The starting design is an antibody Fv that lies across the helices of PatD, a heterocyst frequency control protein from cyanobacteria. Every structure and outcome here is a computed prediction, untested by experiment.

The PatD sequence: MLPPIHLQRYQKLLTLLEQLQQSATAPNFEGTDLKKDFQKVQQFFQNQVMTLTSEELDPEVAARWQSLQTEIHRSLRLLQTDVMFLQASRQATTSQQRQARLCDRVEQLIGYVKALLEQT

The starting Fv: VH: EVQLVESGGGLVQPGGSLRLSCAASGFTFSDHIMNWVRQAPGKGLEWVGEIYSAFRLGTTHYAESVKGRFTISRDDSKNSLYLQMNSLKTEDTAVYYCARAQSSNPNKFFSNFYLDPWGQGTTVTVSS VL: DIVMTQTPLSLSVTPGQPASISCKSSQSLLLSGGKNFLNWVLQKPGQSPQRLIYEASKRDSGVPDRFSGSGSGTDFTLKISRVEAEDVGVYYCMQDLEYFTFGQGTKLEIK

This is the structural model for those sequences.
């Protein structure tokens, strides 16, 4: 079971990811709102989530948490690439394909964070 | 000592199937994203795909050249990584390596990820 | 996929002489924030690949300072100031911006 501070920060991260998902699926999609919402996710993760520690956690809980944290980090790094390439794309077909991939990755990230929150 | 040992390579006909295994030791296998990479004879390295740790979300990613034909799986209780290869083609002939993904600096956001260690490889030959 | 193109594909170098390998990517590997997601990897004969350079210019632990990486965006270079016999093998550039893609490799030999 994760401590309250871990749960609070992952709940906030979830809220930010859901805002990002709304921007990524907007009918009149443009890159400015997406970039802004991704930057909020990135800054919060870097400053508030990556500073969390496992030192007071049960060894079994710490191992599961660290594994999920690594996968969230990898997924966010790849999401950053998606955002960058989507903003650089000038072709409608390439942009739609990249947007679909980005949406899938955001959905996967939401799933990881929900799984963390539901362990309590 | 960290080790990865591949097995299950062999000769198979086009259209056939083969399952590769990778046995891991010397590290906490369940904590790591695992990868398959291949090297065709006389050619360079080609990334095949990755699999996240054994959480029920089951996240995998594949190179376009193998998508839909190859399936990566893992069994964390056995410290084992698998590659199921179906609908094999002659261009799938290669040495197949398993490799562990690592962050260059896990405490910094946007660190590079790289592959270390690699196994010794297992040879797959697809020919009539 | 991001395509990585190396030149030359083969080098034959007298010991003590410099060597230079070029790598070009089909997409910029530079993220906003200034990092290049480009690595140089060496596969020595009979061995698995090992990383030499990451972030285009940073040497991995234990890599001799005769190896240096440079470049940004789409154009990158690996230099060996004085080639030694132990440097033989195949050198790959590898991007890690979107999964992994390798160049074709450059085989370095001693003449």
């Amino acid at each position: 079971m994760l401590p309250p501070i871990h749960l609070q920060r992952y709940q906030k991260l979830l809220t930010l990811l859901e805002q990002l998902q709304q921007s990524a699926t907007a009918p009149n999609f443009e890159g400015t709102d997406l970039k802004k919402d991704f930057q909020k996710v990135q800054q919060f993760f870097q400053n508030q989530v990556m500073t969390l520690t496992s030192e007071e956690l049960d060894p079994e809980v710490a191992a599961r948490w660290q594994s999920l944290q690594t996968e969230i980090h990898r997924s966010l790094r790849l999401l950053q690439t998606d955002v960058m390439f989507l903003q650089a794309s000038r072709q409608a077909t390439t942009s739609q394909q990249r947007q679909a991939r980005l949406c899938d990755r955001v959905e996967q990230l939401i799933g990881y964070v929900k799984a963390l929150l539901e362990q309590t | 000592e960290v080790q990865l040992v591949e097995s299950g390579g062999g000769l198979v006909q086009p259209g056939g199937s083969l399952r590769l295994s990778c046995a891991a030791s010397g590290f906490t296998f369940s904590d790591h994203i695992m990868n398959w990479v291949r090297q065709a004879p006389g050619k360079g390295l080609e990334w095949v795909g990755e699999i996240y740790s054994a959480f029920r979300l089951g996240t995998t990613h594949y190179a376009e050249s193998v998508k839909g034909r190859f399936t990566i799986s893992r069994d964390d209780s056995k410290n084992s990584l698998y590659l199921q290869m179906n609908s094999l083609k002659t261009e799938d002939t290669a040495v197949y390596y398993c490799a562990r993904a690592q962050s260059s600096n896990p405490n910094k956001f946007f660190s590079n990820f790289y592959l270390d260690p690699w196994g010794q490889g297992t040879t797959v030959t697809v020919s009539s | 996929d991001i395509v990585m193109t190396q030149t030359p594909l083969s080098l034959s170098v007298t010991p003590g002489q410099p060597a230079s390998i070029s790598c070009k990517s089909s997409q910029s590997l530079l993220l906003s924030g200034g990092k290049n997601f480009l690595n140089w990897v060496l596969q020595k004969p009979g061995q698995s690949p090992q990383r030499l350079i990451y972030e285009a210019s940073k040497r991995d632990s234990g890599v001799p300072d005769r190896f240096s990486g440079s470049g940004s965006g789409t154009d990158f270079t690996l230099k060996i100031s004085r080639v030694e016999a132990e440097d033989v093998g195949v050198y790959y550039c590898m991007q890690d911006l979107e999964y992994f893609t390798f160049g074709q490799g450059t085989k370095l030999e001693i003449k």

Binder residues carry H: or L: for the heavy or light chain, each numbered sequentially; unprefixed residues are PatD's. CDR-H3 sets H:Phe109 against Phe45, Met50 and Leu76. CDR-H2 grips Glu71 and Arg74, while CDR-L3 runs along the helix from Arg77 to Phe85.

## Two CDR-H3 rings

Besides that hydrophobic patch, H:Phe109 touches Gln42, Gln46 and His73, and H:Phe113 rests on Arg74. How would you describe the impact of H:Phe109Tyr with H:Phe113Gln on binding?

Strongly negative, by prediction. The variant has no reliable placement on PatD, so contacts cannot tell us which mutation is responsible.

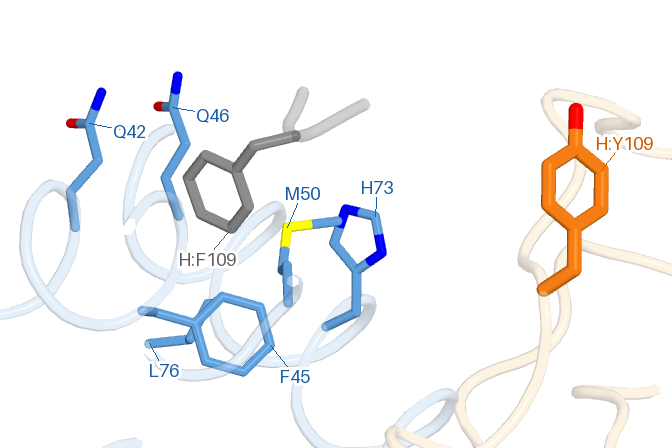
H:Phe109Tyr overlaid on the earlier pose near Phe45, Met50 and His73, with the old side chain gray, the new orange and target residues blue. The close-ups each come from a single predicted structure, whose polar contacts are dashed; some don't hold up in repeat predictions, and the text doesn't count them.

## Heavy 50 and light 32

H:Glu50 forms a salt bridge with Arg74, and L:Ser32 grazes Gln80. Do H:Glu50Tyr and L:Ser32Asp confer improved recognition of the target?

No, predicted recognition worsens sharply, and no dependable pose emerges. Tyrosine cannot supply the charge that pairs with Arg74, which may contribute.

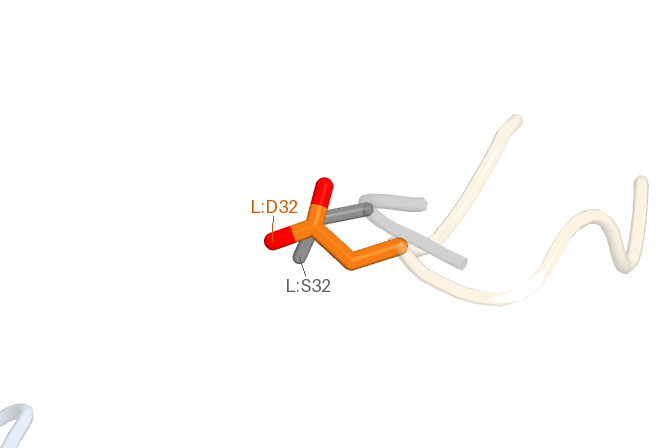
L:Ser32Asp overlaid on the earlier pose, with no target residue close enough to draw.

## The same pair, other side chains

With that salt bridge and the light Gln80 contact restored, what happens to binding if we go with H:Glu50Asp and L:Ser32Arg?

It is predicted to get much weaker, again with uncertain placement. Aspartate keeps the charge but may be too short, and an added arginine may suit this arginine-rich surface poorly.

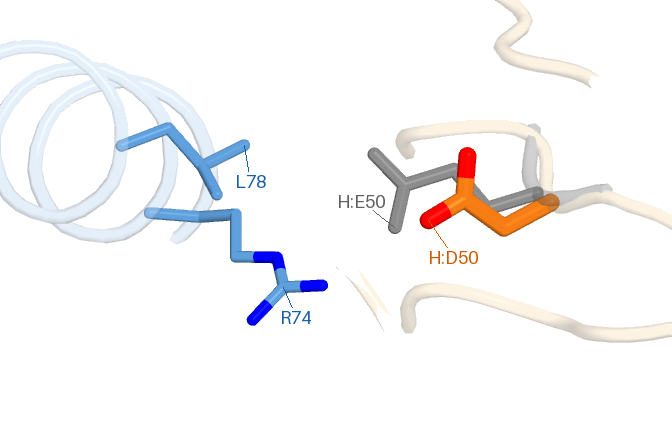
H:Glu50Asp overlaid on the earlier pose beside Arg74 and Leu78.

## Rings at the margins

H:Phe55 only brushes Leu68 and Gln119, as L:Phe100 does Arg74. How would you describe the impact of H:Phe55Tyr with L:Phe100Trp?

Very negative, most likely. Both side chains grow, so crowding is conceivable, but there is no trustworthy modelled complex to check.

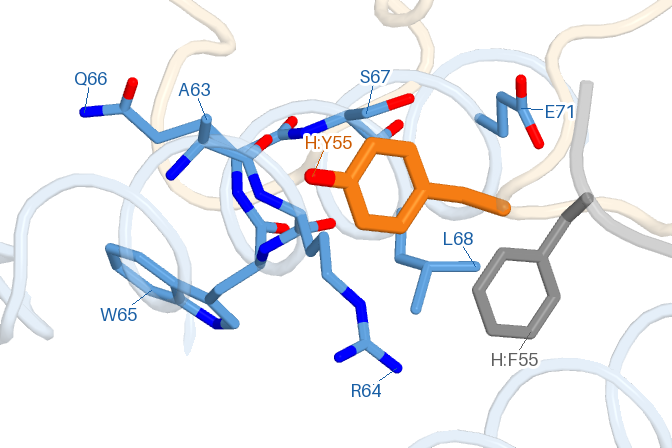
H:Phe55Tyr overlaid on the earlier pose near Arg64, Ser67 and Leu68.

## From aromatic to aliphatic

H:Phe55 skims Leu68, whereas H:Phe109 is well surrounded. Do H:Phe55Leu and H:Phe109Ile improve recognition?

No, modelled recognition worsens. H:Leu55 settles against Leu68, but H:Ile109 keeps only Phe45, Gln46 and Met50. Isoleucine probably fills this site less fully than a ring.

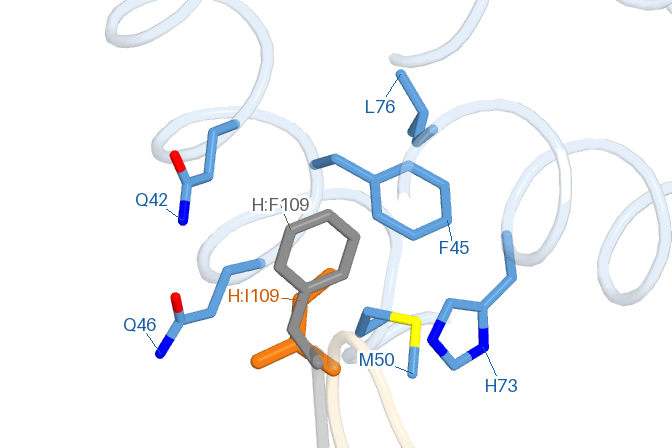
H:Phe109Ile among Gln42, Phe45, Met50, His73 and Leu76.

## Heavy 53 and light 98

H:Ser53 hydrogen-bonds to Ser67 and Glu71. L:Glu98 touches Thr81 and pairs with Arg98 and Arg101, but sits near the like-charged Asp82. What happens if we go with H:Ser53Gly and L:Glu98Tyr?

Predicted binding improves, and this variant replaces the start as the current lead. H:Gly53 keeps the backbone bond to Glu71. L:Tyr98 lies against Leu78, Thr81, Asp82 and Phe85, hydrogen-bonding to Asp82 and Arg105. That broader fit may repay the lost salt bridges, though the glycine could also be responsible.

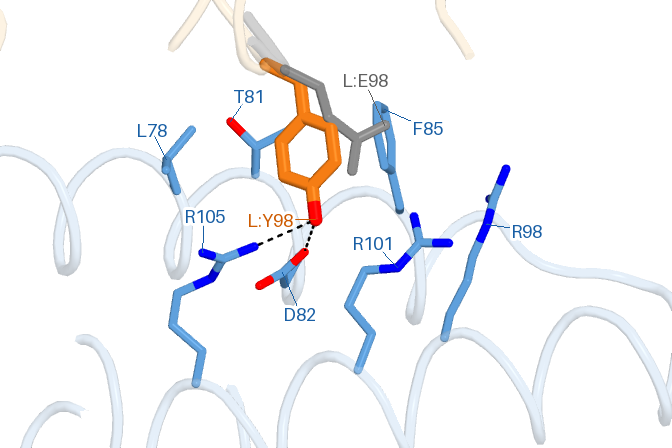
L:Glu98Tyr with Leu78, Asp82, Phe85 and Arg105.

## Two small side chains

H:Ala54 contacts Leu68 and bonds through its backbone to Glu71, while H:Ser103 just reaches His73. How would you describe the impact of H:Ala54Tyr with H:Ser103Leu?

Negligible, most likely, so neither is kept. H:Tyr54 adds Tyr112 packing and a hydrogen bond to Gln119, and H:Leu103 meets His73. However, H:Lys108 and H:Phe109 lose backbone bonds to His73, perhaps cancelling the gains.

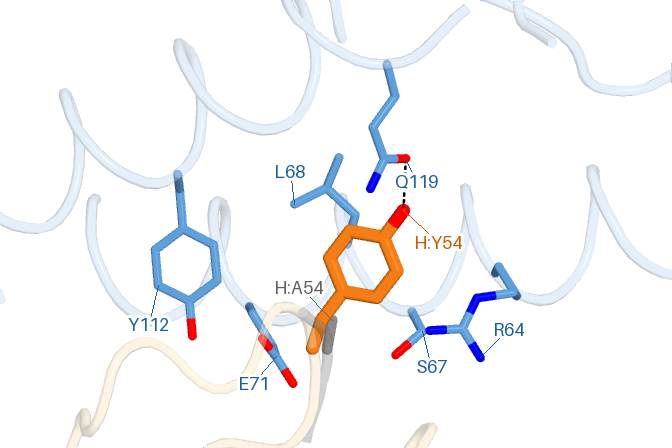
H:Ala54Tyr near Leu68, Glu71, Tyr112 and Gln119.

## Heavy 57 and 109

H:Leu57 leans on Tyr112, and H:Phe109 now reaches Arg77 as well as its original patch. Do H:Leu57Arg and H:Phe109Leu confer improved recognition?

No, it is predicted to decline. H:Arg57 finds no lasting partner, and H:Leu109 gives up Gln42, Leu76 and Arg77. Neighboring H:Phe110 takes over some of that surface, apparently too little to compensate.

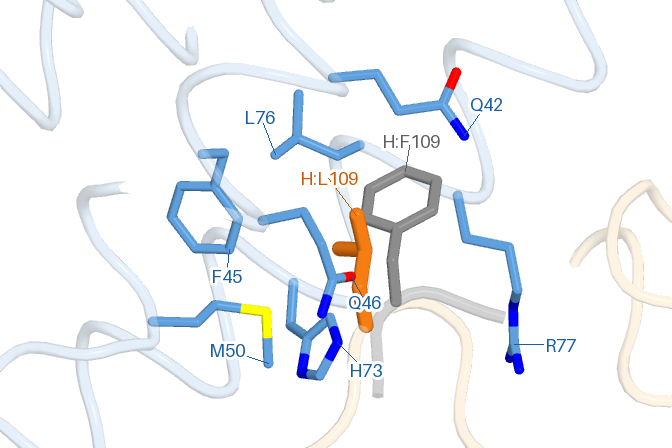
H:Phe109Leu with Gln42, Phe45, Leu76 and Arg77.

## Heavy 33 and 103

H:Ile33 sits against Glu71 and Arg74, with H:Ser103 at the fringe of His73. What happens to binding with H:Ile33Phe and H:Ser103Asp?

Nothing really; the prediction is roughly unchanged, and the current lead stays. H:Phe33 keeps Arg74 but loses Glu71, while H:Asp103 remains marginal. The larger ring seems to offer nothing extra.

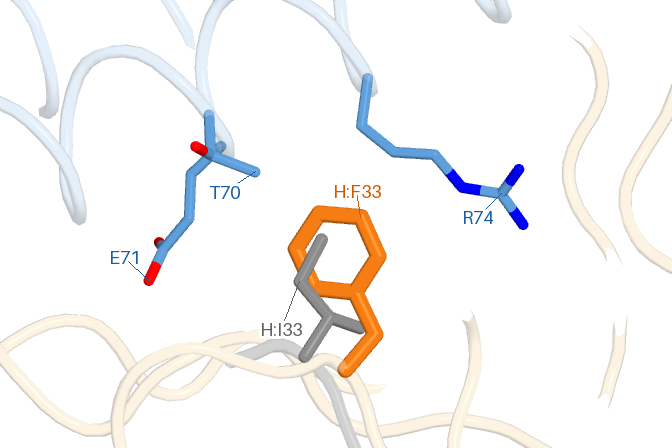
H:Ile33Phe beside Thr70, Glu71 and Arg74.

## Heavy 55 and 107

In the current lead, H:Phe55 contacts Leu68, Leu116 and Gln119, and H:Asn107 grazes Met50. How would you describe the impact of H:Phe55Leu with H:Asn107Tyr?

Positive, by prediction, and both are carried forward. H:Leu55 nestles among Leu68, Tyr112 and Leu116, whereas H:Tyr107 only skims Met50 and Gln66. Leucine plausibly fits that hydrophobic patch well, though its effect is not isolated.

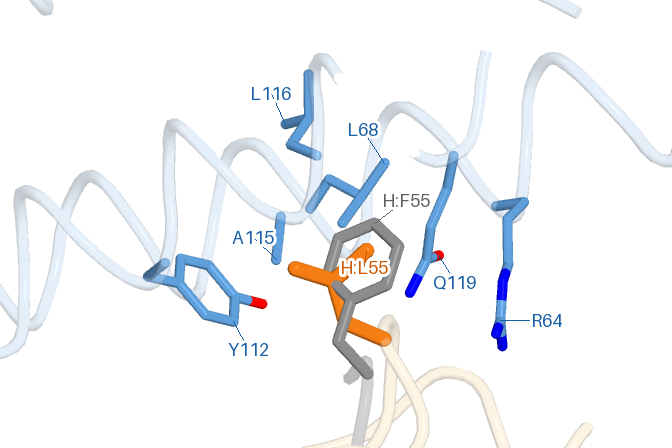
H:Phe55Leu among Leu68, Tyr112, Leu116 and Gln119.

## Heavy 33 and 111

H:Ile33 still touches Glu71 and Arg74, and H:Ser111 makes a backbone hydrogen bond with Arg77. Do H:Ile33Leu and H:Ser111Asn improve recognition?

No, computed recognition falls steeply. H:Leu33 keeps the same partners, but H:Asn111 loses the Arg77 bond and H:Phe113 leaves His73. A disturbed CDR-H3 is a reasonable suspect.

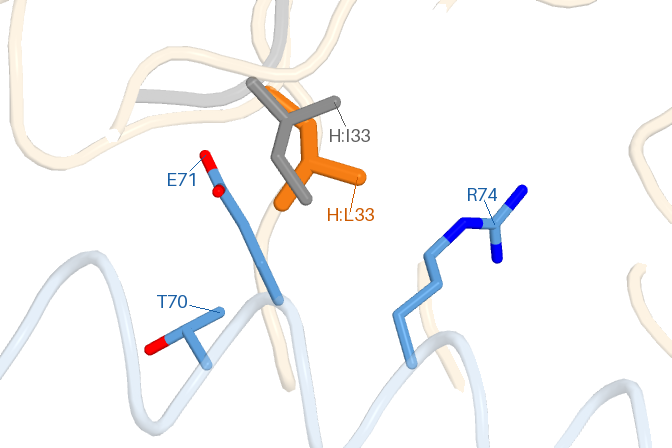
H:Ile33Leu next to Thr70, Glu71 and Arg74.

## Within CDR-H2

H:Gly53 bonds through its backbone to Glu71, and H:Arg56 lies near another positive charge, Arg64. What happens if we choose H:Gly53Val and H:Arg56Tyr?

Binding is expected to get far weaker. H:Val53 adds packing against Glu71 and H:Tyr56 reaches Ala115, yet H:Ala54 leaves Ser67 and H:Leu55 leaves Leu68 and Tyr112. The new side chains may displace the loop, outweighing any relief from repulsion.

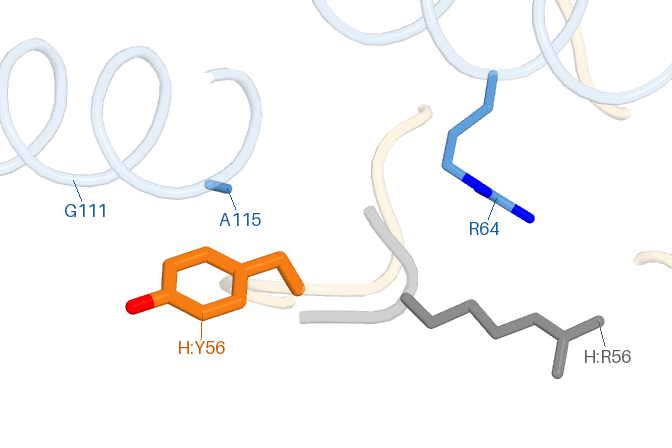
H:Arg56Tyr with Arg64, Gly111 and Ala115.

## Heavy 33 and light 97

L:Leu97 holds Thr81 by packing and a backbone bond, while H:Ile33 covers Glu71 and Arg74. How would you describe the impact of H:Ile33Asn with L:Leu97Tyr?

Severely negative, in the prediction. The Fv shifts: H:Asn33 scarcely reaches Arg74, L:Tyr97 moves to Arg77, and heavy-chain hydrogen bonds to Ser67, Glu71 and Ser75 disappear. New contacts elsewhere seem unable to replace them.

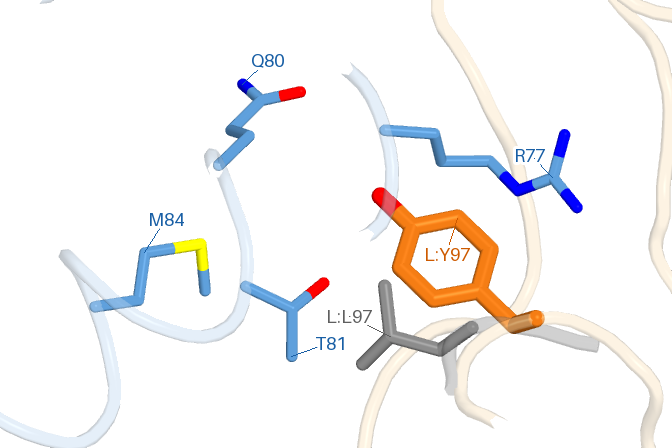
L:Leu97Tyr near Arg77, Gln80, Thr81 and Met84.

## One ring from each chain

H:Phe109 occupies the Phe45 patch, and L:Tyr98 spans Leu78 to Phe85, bonding to Asp82 and Arg105. Do H:Phe109Leu and L:Tyr98Asp confer improved recognition?

No, predicted recognition is much worse. H:Leu109 loses Gln42 and Arg77, and L:Asp98 retains only Leu78. Shrinking both side chains at once probably removes too much packing.

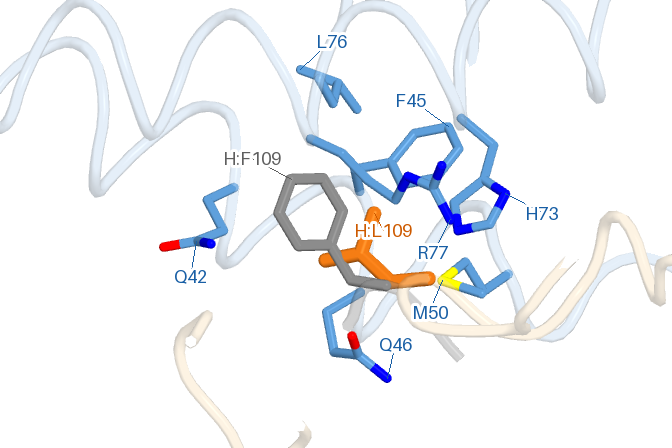
H:Phe109Leu amid Gln42, Phe45, His73 and Arg77.

## Heavy 31 and light 98

H:Asp31 pairs with Arg64 and contacts Ser67, and L:Tyr98 again bonds to Asp82 and Arg105. What happens to binding with H:Asp31Asn and L:Tyr98Asp?

It is modelled as roughly unchanged, so neither is adopted. H:Asn31 keeps Ser67 but loses its salt bridge. This time L:Asp98 touches Thr81 and pairs with Arg101, which may offset its nearness to Asp82. Tyrosine here thus appears replaceable in some settings.

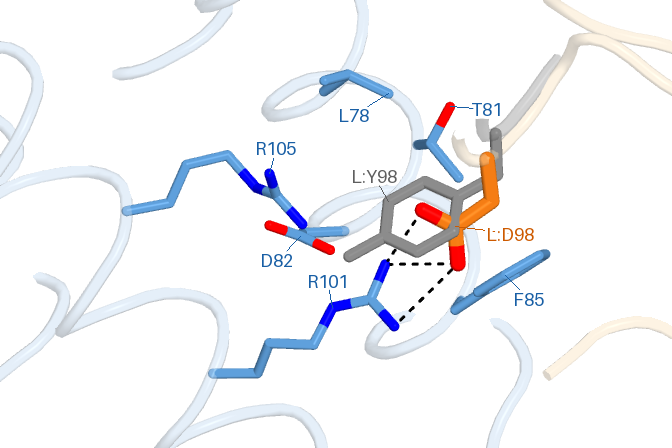
L:Tyr98Asp with Thr81, Asp82, Arg101 and Arg105.

## Neighbors in CDR-H3

H:Lys108 lightly touches Met50 and His73, beside H:Phe109 in the Phe45 patch. How would you describe the impact of H:Lys108Leu with H:Phe109Tyr?

Positive, the prediction says, making this the current lead. H:Leu108 stays peripheral. H:Tyr109 keeps the ring's contacts except Leu76 and adds a hydrogen bond to Gln80. That bond may help, as may shedding a positive charge. The same tyrosine fared badly in the first variant, suggesting that H:Phe113Gln or the earlier background was the difficulty.

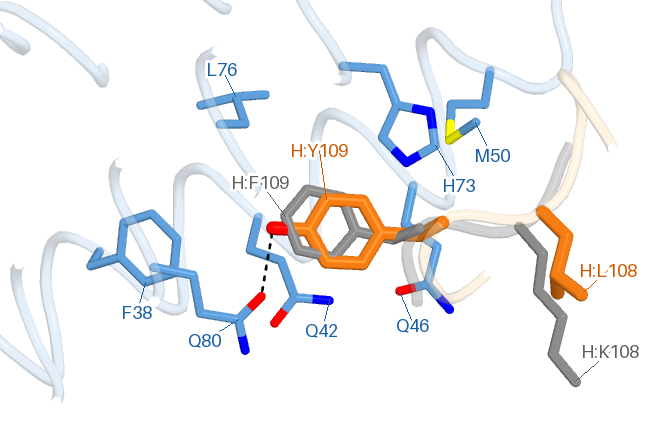
H:Phe109Tyr and H:Lys108Leu near Gln42, Met50, His73 and Gln80.

## Heavy 108 and 109

H:Leu108 brushes Met50 and His73, while H:Tyr109 links the patch to Gln80. Do H:Leu108Asp and H:Tyr109Leu improve recognition?

No, it is predicted to worsen. H:Asp108 gains a backbone bond to His73, and H:Leu109 contacts Gln42, Phe45 and Leu76, but lets go of Met50, Arg77 and Gln80. Losing the ring again looks costly, though aspartate may share the blame.

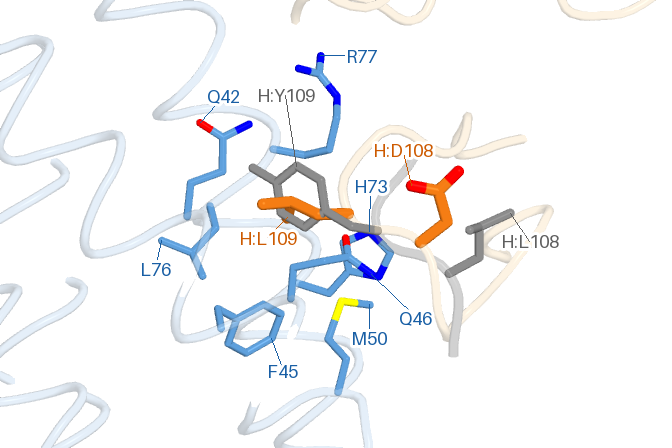
H:Tyr109Leu and H:Leu108Asp with Phe45, Met50, His73 and Arg77.

## What PatD asks of a binder

The best design overall carries H:Ser53Gly, H:Phe55Leu, H:Asn107Tyr, H:Lys108Leu, H:Phe109Tyr and L:Glu98Tyr. It has a confidently modelled interface and is predicted to bind far better than the start.

Its sequence: VH: EVQLVESGGGLVQPGGSLRLSCAASGFTFSDHIMNWVRQAPGKGLEWVGEIYGALRLGTTHYAESVKGRFTISRDDSKNSLYLQMNSLKTEDTAVYYCARAQSSNPYLYFSNFYLDPWGQGTTVTVSS VL: DIVMTQTPLSLSVTPGQPASISCKSSQSLLLSGGKNFLNWVLQKPGQSPQRLIYEASKRDSGVPDRFSGSGSGTDFTLKISRVEAEDVGVYYCMQDLYYFTFGQGTKLEIK

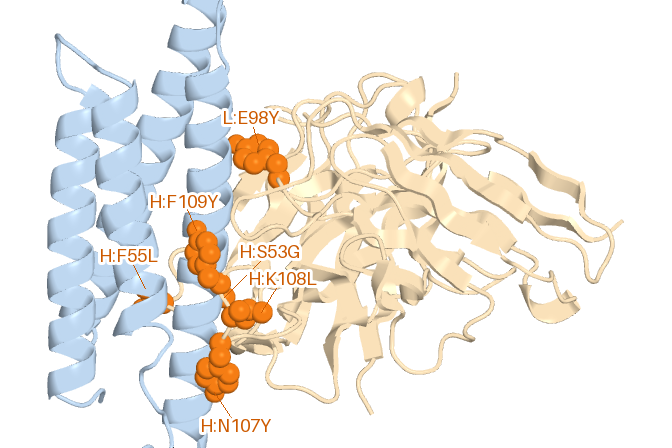
The final complex, with PatD pale blue, the binder pale orange and side chains that differ from the start as orange spheres.

Because mutations came in pairs, lessons about single positions remain inferences. The predictions most consistently favor an aromatic ring at heavy 109, covering Phe45, Met50 and His73, with tyrosine also reaching Gln80. In CDR-H2 they favor a tiny residue at 53 and leucines at 55 and 57 facing the surface around Tyr112. At light 98, tyrosine suits Asp82 and Arg105, although aspartate can be tolerated.

Around Arg74 and Arg77, the predictions favor keeping the charge of H:Glu50, a hydrophobic residue at heavy 33, the small H:Ser111 and the ring of H:Phe113. They disfavor aliphatic replacements at heavy 109, and added bulk that wins a local contact while pulling neighboring residues off the target.